# Shaping a minibinder for an ArpU family regulator

The target is an ArpU family transcriptional regulator from an unclassified Lactobacillus.

Target sequence: MINGEVENTELDNVKTAKNVRIFLKNVFPDYLIEAGYHRTDIKANKINQNGIVSHKNAAPDGRMKHIYTMQNKCKAVYQAIAGLPDSSKKPFKRILTGVYLEELEDWKVANKLGYCRSRYWELKQQACCQFARSLIFQKTMYDVEIPDLQVFKCESNK

Starting binder: MKDDEEQKKEFEKLLKELREAYFKLIKTGDDDEELRKKIFKDIQRAADILLEMKYRDPEEYEELKEIAKKTAKEIRKEYKEYKKEKKGE

The predicted pose of the binder on its target:
């Protein structure tokens, strides 16, 4: 029992995972477009390899600054996926990579992993929640504003 | 107060560990599951500290962000240098 601890830090896994799925499906593609990327660029690790466009050290106009910001948002998202567990029991990186970077259907990813439908969905929910948490760190490392996707349970919400 | 100072020190330690772990992972490939587990654990704790500090002490939070940005630049620089040496023909 620790004074000053967050009173209720229990994550709402269902709502958090829903926010993550909406973000990766609907918001992240906009980041890719505005950054001038395709999903294959992330798969090929081009974003990590290029470094930030700051090597062009000219004072960028507003459009170039926006492009740089969107590129960094893409890097933060990619790193939040890439840093997830990737073991046979917790294949979180493989799940999110397959579905949201390679655009495979969930049933194909589940089949490749050898999991039944219900177990795959449980693992995907866990992967989404861990992604949301890791994204907090990665967006800070890349100095970008990305929505906080975590939803916490409220004590008064009974 | 003391909690902020302790969390800042812990955050700095986590970033140092993450920098070393990421560099080691680059050199040895992505197959080191124990190293990956350590990186994941450290990232989770660092994320918690950032979230708590953003809420409690915005000035200290900005300092933590600056430390993180510096560490991120160092990691990227080390990666570029490693790739040049590997291609160093």
């Amino acid at each position: 029992m620790i004074n000053g601890e967050v009173e209720n830090t229990e994550l709402d896994n269902v709502k958090t995972a829903k926010n993550v799925r909406i973000f990766l499906k609907n918001v992240f593609p906009d980041y890719l477009i505005e950054a001038g990327y395709h999903r294959t660029d992330i798969k090929a690790n081009k974003i990590n390899q290029n470094g930030i466009v700051s090597h062009k050290n000219a004072a960028p106009d507003g459009r170039m600054k926006h492009i740089y910001t969107m590129q960094n948002k893409c890097k933060a998202v990619y790193q939040a996926i890439a840093g997830l567990p990737d073991s046979s029991k917790k294949p979180f990186k493989r799940i999110l990579t397959g579905v949201y970077l390679e655009e495979l259907e969930d049933w194909k990813v589940a089949n490749k992993l050898g999991y039944c439908r219900s177990r795959y969905w449980e693992l995907k929910q866990q992967a989404c929640c861990q992604f949301a948490r890791s994204l907090i760190f990665q967006k800070t490392m890349y100095d970008v504003e990305i929505p906080d996707l975590q939803v916490f349970k409220c004590e008064s919400n009974k | 107060m003391k909690d902020d100072e302790e969390q800042k020190k812990e955050f700095e330690k986590l970033l140092k560990e993450l920098r070393e772990a990421y560099f080691k992972l680059i050199k040895t490939g992505d197959d080191d599951e124990e190293l990956r587990k350590k990186i994941f654990k450290d990232i989770q704790r660092a994320a918690d500290i950032l979230l708590e500090m953003k809420y409690r002490d915005p000035e200290e939070y900005e300092e933590l962000k600056e430390i993180a940005k510096k560490t991120a630049k160092e990691i990227r620089k080390e990666y570029k240098e490693y790739k040049k040496e590997k291609k160093g023909e």

All structures and binding outcomes here are computed predictions, not laboratory measurements.

## Along the binder's second helix

What does L51R do to the starting design?

Prediction: The variant is far more likely to bind, by the model, and becomes the incumbent. Leu51 rested against the target's Ile136 and Phe152. Arginine gives up Ile136, keeps Phe152 and hydrogen-bonds to the target's Gln150. The site probably suits a long side chain with a greasy stem and a polar tip.

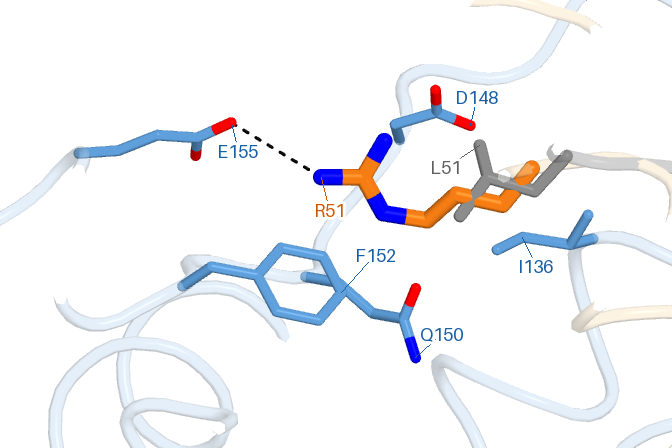
L51R near the target's Gln150 and Phe152, with the old side chain gray, the new one orange and target residues blue. These views use one predicted model apiece and draw its polar contacts as dashes; the text follows the consensus of the predictions, so the two can differ.

How does F40H, also in helix 2, compare?

Prediction: It is expected to hurt and is dropped. Phe40 lies against the target's Leu84, Pro85 and Gln130. Histidine keeps the latter two and hydrogen-bonds to Gln130, but loses Leu84. Elsewhere, binder Arg36 bonds to the backbone of target Ala82, and binder Tyr79 meets target Asn50. These gains apparently cannot replace phenylalanine's nonpolar fit.

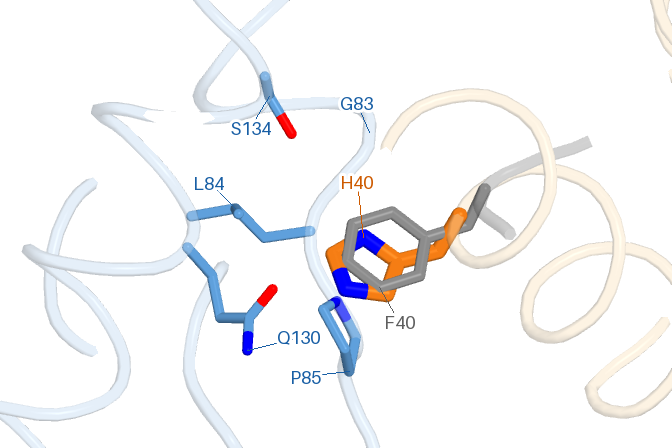
F40H beside the target's Leu84, Pro85 and Gln130.

What about Q44E, one turn along?

Prediction: Binding becomes much less likely in the model, so Gln44 stays. Glutamine lies against the target's Arg133, which might seem a natural partner for glutamate, yet the variant has no reliable placement on the target.

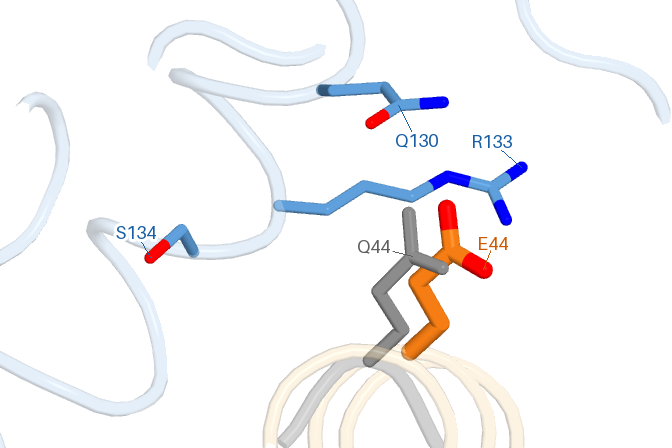
Q44E with the target's Gln130, Arg133 and Ser134.

And Q44Y at the same position?

Prediction: This change is also expected to hurt badly and is discarded. Glutamine's contact with the target's Arg133 again gives way to an uncertain complex. Together, the substitutions suggest a need for a slim, neutral amide that can both donate and accept hydrogen bonds.

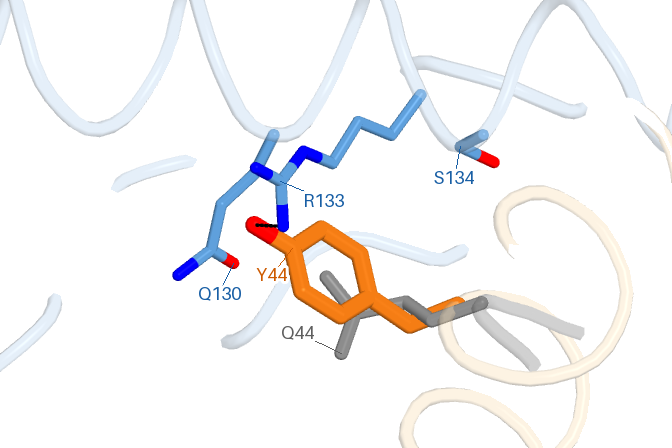
Q44Y with the target's Gln130, Arg133 and Ser134.

## Helix 3 and nearby helix 2 positions

What follows from A72R in helix 3?

Prediction: The model finds it more likely to bind, making it the incumbent. Ala72 touched the target's Met141, while arginine reaches Tyr142 as well. The binder shifts, and its Tyr79 meets target Asn50. Broader packing may outweigh the cost of placing arginine near the target's similarly charged Lys75.

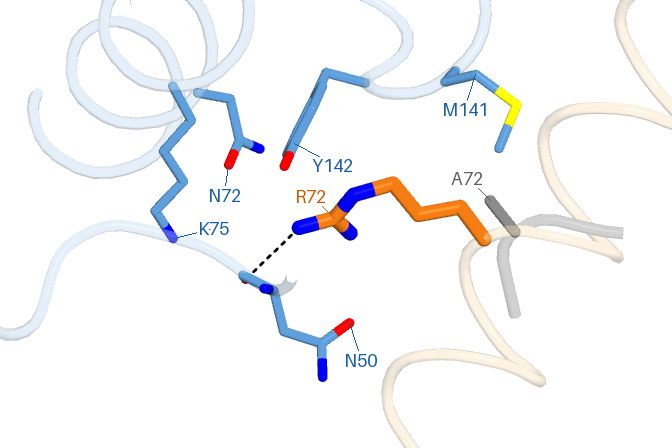
A72R among the target's Lys75, Met141 and Tyr142.

How does K65D fare on the same helix?

Prediction: It is expected to hurt greatly and is not kept. Lys65 leaned on the target's Thr140, but with aspartate the model cannot settle on a binding arrangement. A short acid may both lose that packing and be repelled by the target's nearby Asp143.

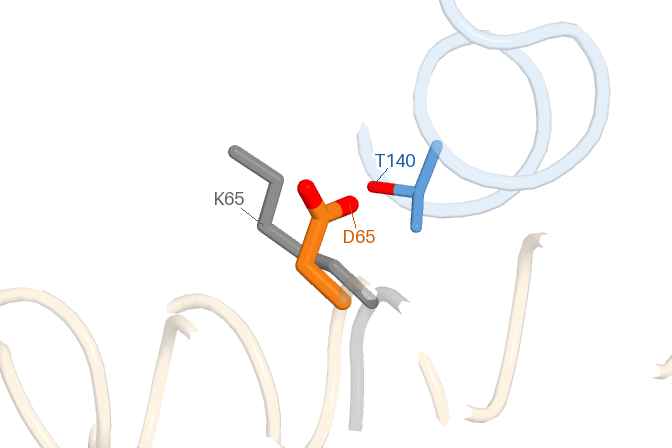
K65D beside the target's Thr140.

What happens with E52V, back in helix 2?

Prediction: The modelled chance of binding is essentially unchanged, and the incumbent stands. Neither glutamate nor valine makes lasting contact with the target. Binder Tyr79 loses its contact with target Asn50, at no evident cost.

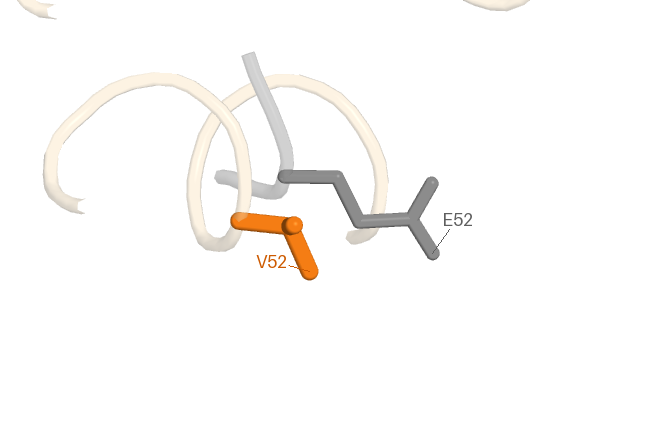
E52V, with no target residue close enough to show.

What do K37M in helix 2 and K65R in helix 3 do together?

Prediction: The pair is expected to help, and both enter the incumbent. Lys37 had no consistent partner, whereas methionine settles against the target's Pro85. Arg65 retains lysine's contact with target Thr140 and adds a salt bridge to Asp143. Nonpolar packing and charge pairing are both plausible benefits, but their contributions cannot be separated.

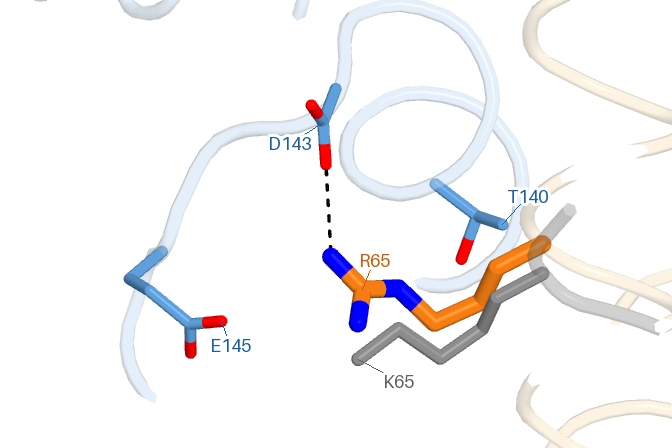
K65R with the target's Thr140, Asp143 and Glu145.

How does E52V behave in this new background?

Prediction: By the model, it is about as likely to bind as the incumbent, which keeps Glu52. Again, neither side chain engages the target consistently, which probably explains the indifference.

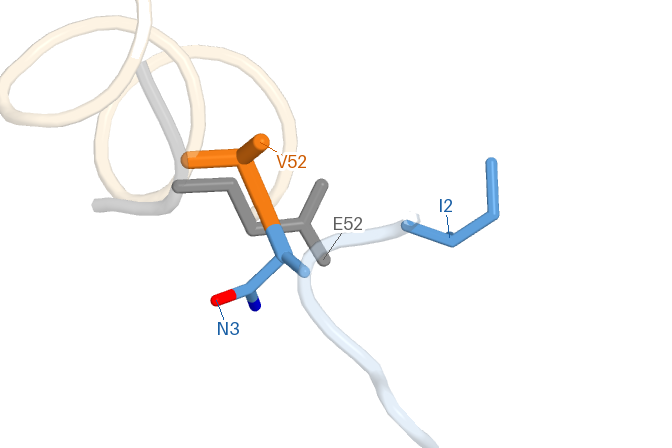
E52V with the target's Ile2 and Asn3.

## The central patch and the binder's outskirts

What comes of pairing I43H and R56F in helix 2?

Prediction: The variant is far less likely to bind, by the model, and both changes are dropped. Ile43 nestled against the target's Ser134 and Phe137, while Arg56 only grazed its Ile2. No dependable complex emerges. Polar histidine may disrupt the packing at Phe137, though R56F could also be responsible.

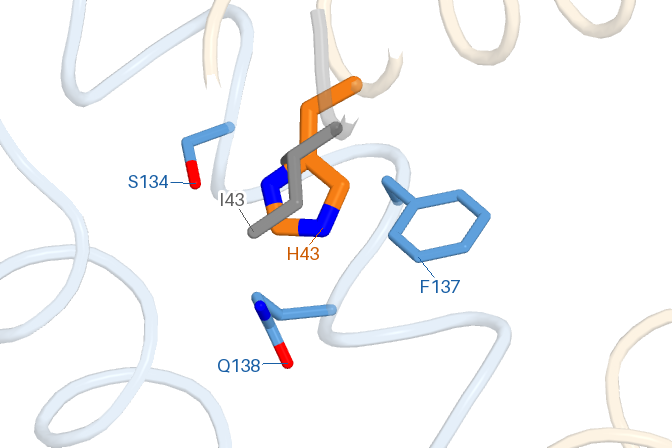
I43H with the target's Ser134, Phe137 and Gln138.

What about Q7Y in helix 1?

Prediction: It is expected to make little difference and is left out. Neither glutamine nor tyrosine holds a contact with the target, so the added ring seems to have nothing to grip.

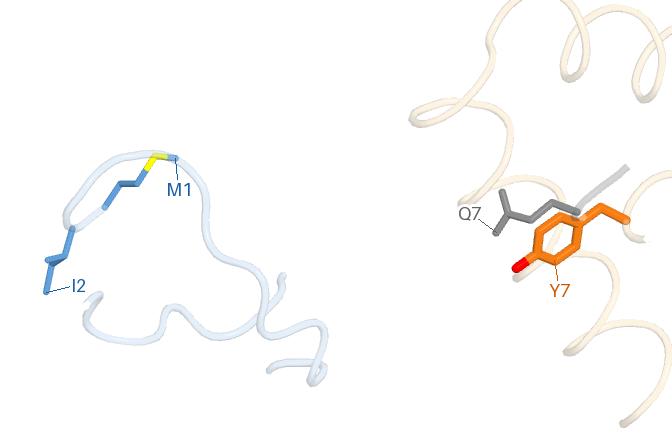
Q7Y with the target's Met1 and Ile2.

## Around Thr140 and Pro85 on the target

How does R56F fare alongside R65Q?

Prediction: The combination is expected to hurt severely, and the incumbent holds. Phe56 loses arginine's faint contact with target Ile2. Gln65 still touches target Thr140 but forfeits the salt bridge to Asp143, and binder Ala47 parts from target Arg133. The lost positive charge would fit the K65D result, but R56F appears in both weakened pairs and is never tested alone.

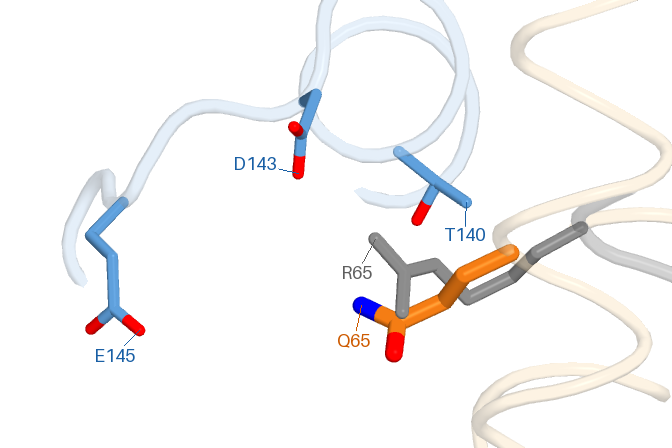
R65Q with the target's Thr140, Asp143 and Glu145.

What if helix 3 carries K69R and R72V?

Prediction: Modelled binding is much less likely, and neither change survives. Lys69 formed a salt bridge with the target's Asp143, and Arg72 lay across its Met141 and Tyr142. The variant cannot be placed with confidence. Valine may lack the reach, or the broader tip of Arg69 may fit poorly despite preserving the charge.

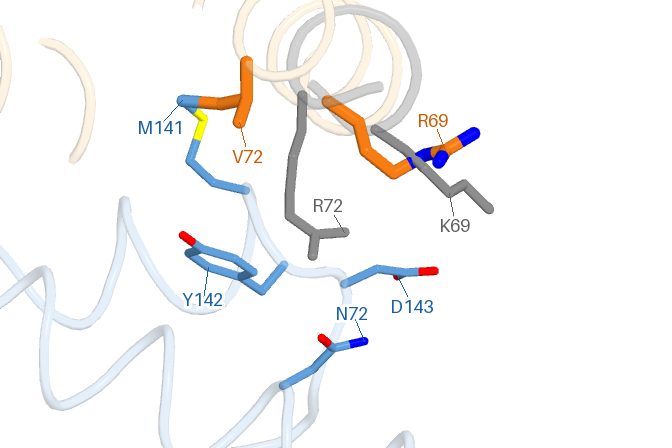
K69R and R72V near the target's Met141, Tyr142 and Asp143.

What does A68L do on the same helix face?

Prediction: It is expected to hurt considerably, so alanine remains. Ala68 touched the target's Met141, and leucine adds Phe137 and Thr140. Binder Gln44 also gains a hydrogen bond to the backbone of target Gln130. However, binder Ala47 loses target Arg133, and binder Lys54 approaches the like charge of target Lys139. The extra bulk may wedge the surfaces out of alignment.

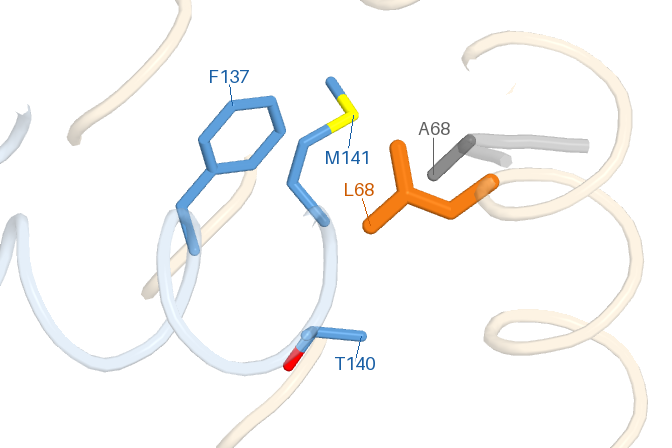
A68L against the target's Phe137, Thr140 and Met141.

And F40Y in helix 2?

Prediction: By the model, this variant is far less likely to bind, and it is set aside. Phe40 fitted against the target's Leu84, Pro85 and Gln130, but tyrosine yields no trustworthy arrangement. Taken with F40H, this suggests that the site disfavors polar groups in or on the ring.

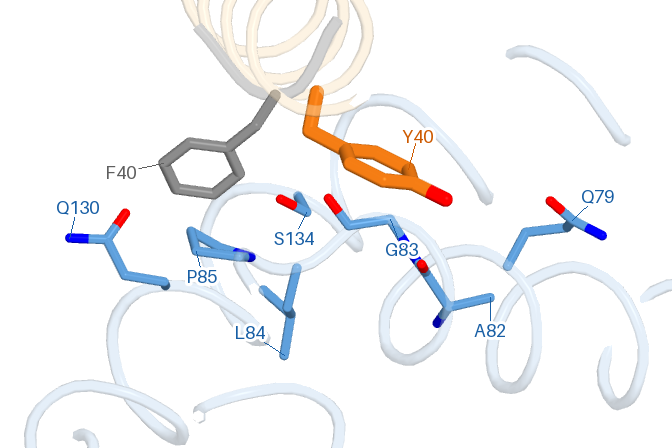
F40Y, laid onto the earlier design's pose, near the target's Leu84, Pro85 and Gln130.

## The whole interface

The best design carries K37M, L51R, K65R and A72R. Its interface is confidently modelled, and it is predicted to be far more likely to bind than the starting design.

Its sequence: MKDDEEQKKEFEKLLKELREAYFKLIKTGDDDEELRMKIFKDIQRAADILREMKYRDPEEYEELREIAKKTRKEIRKEYKEYKKEKKGE

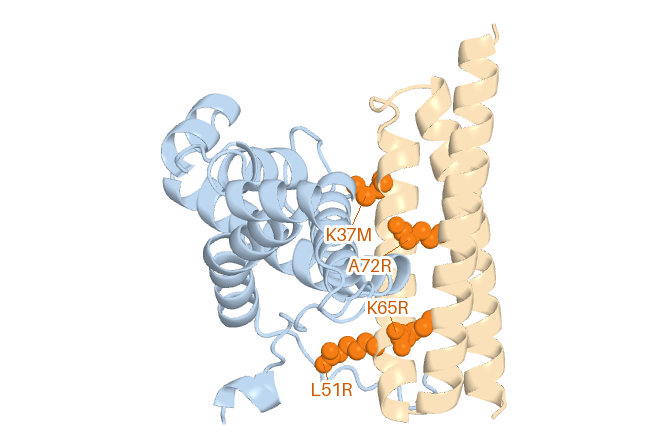
The final complex, with the target pale blue, the binder pale orange and side chains that differ from the start as orange spheres.

The predictions favor a nonpolar center, with binder Leu15, Leu18, Ile43, Ala46 and Leu50 around the target's Phe137. Beside it, they favor a plain phenylalanine at binder position 40, with Met37 joining it against target Pro85, and a small side chain at 68 against target Met141.

Around this center, the model prefers well-matched polar groups. Binder Gln44 hydrogen-bonds to target Arg133 and Ser134, while binder Asp48 pairs with that same arginine. Long, positive side chains suit binder positions 51, 65, 69 and 72. Arg51 touches target Phe152 and, in this design, forms a salt bridge with Asp148. Arg65 and Lys69 pair with target Asp143, and Arg72 covers target Met141 and Tyr142.

The predictions argue against polar rings at binder position 40, an acid or bulky ring at 44, an acid at 65 and extra bulk at 68. The changes tried at 7 and 52, outside the contact surface, are expected to offer little.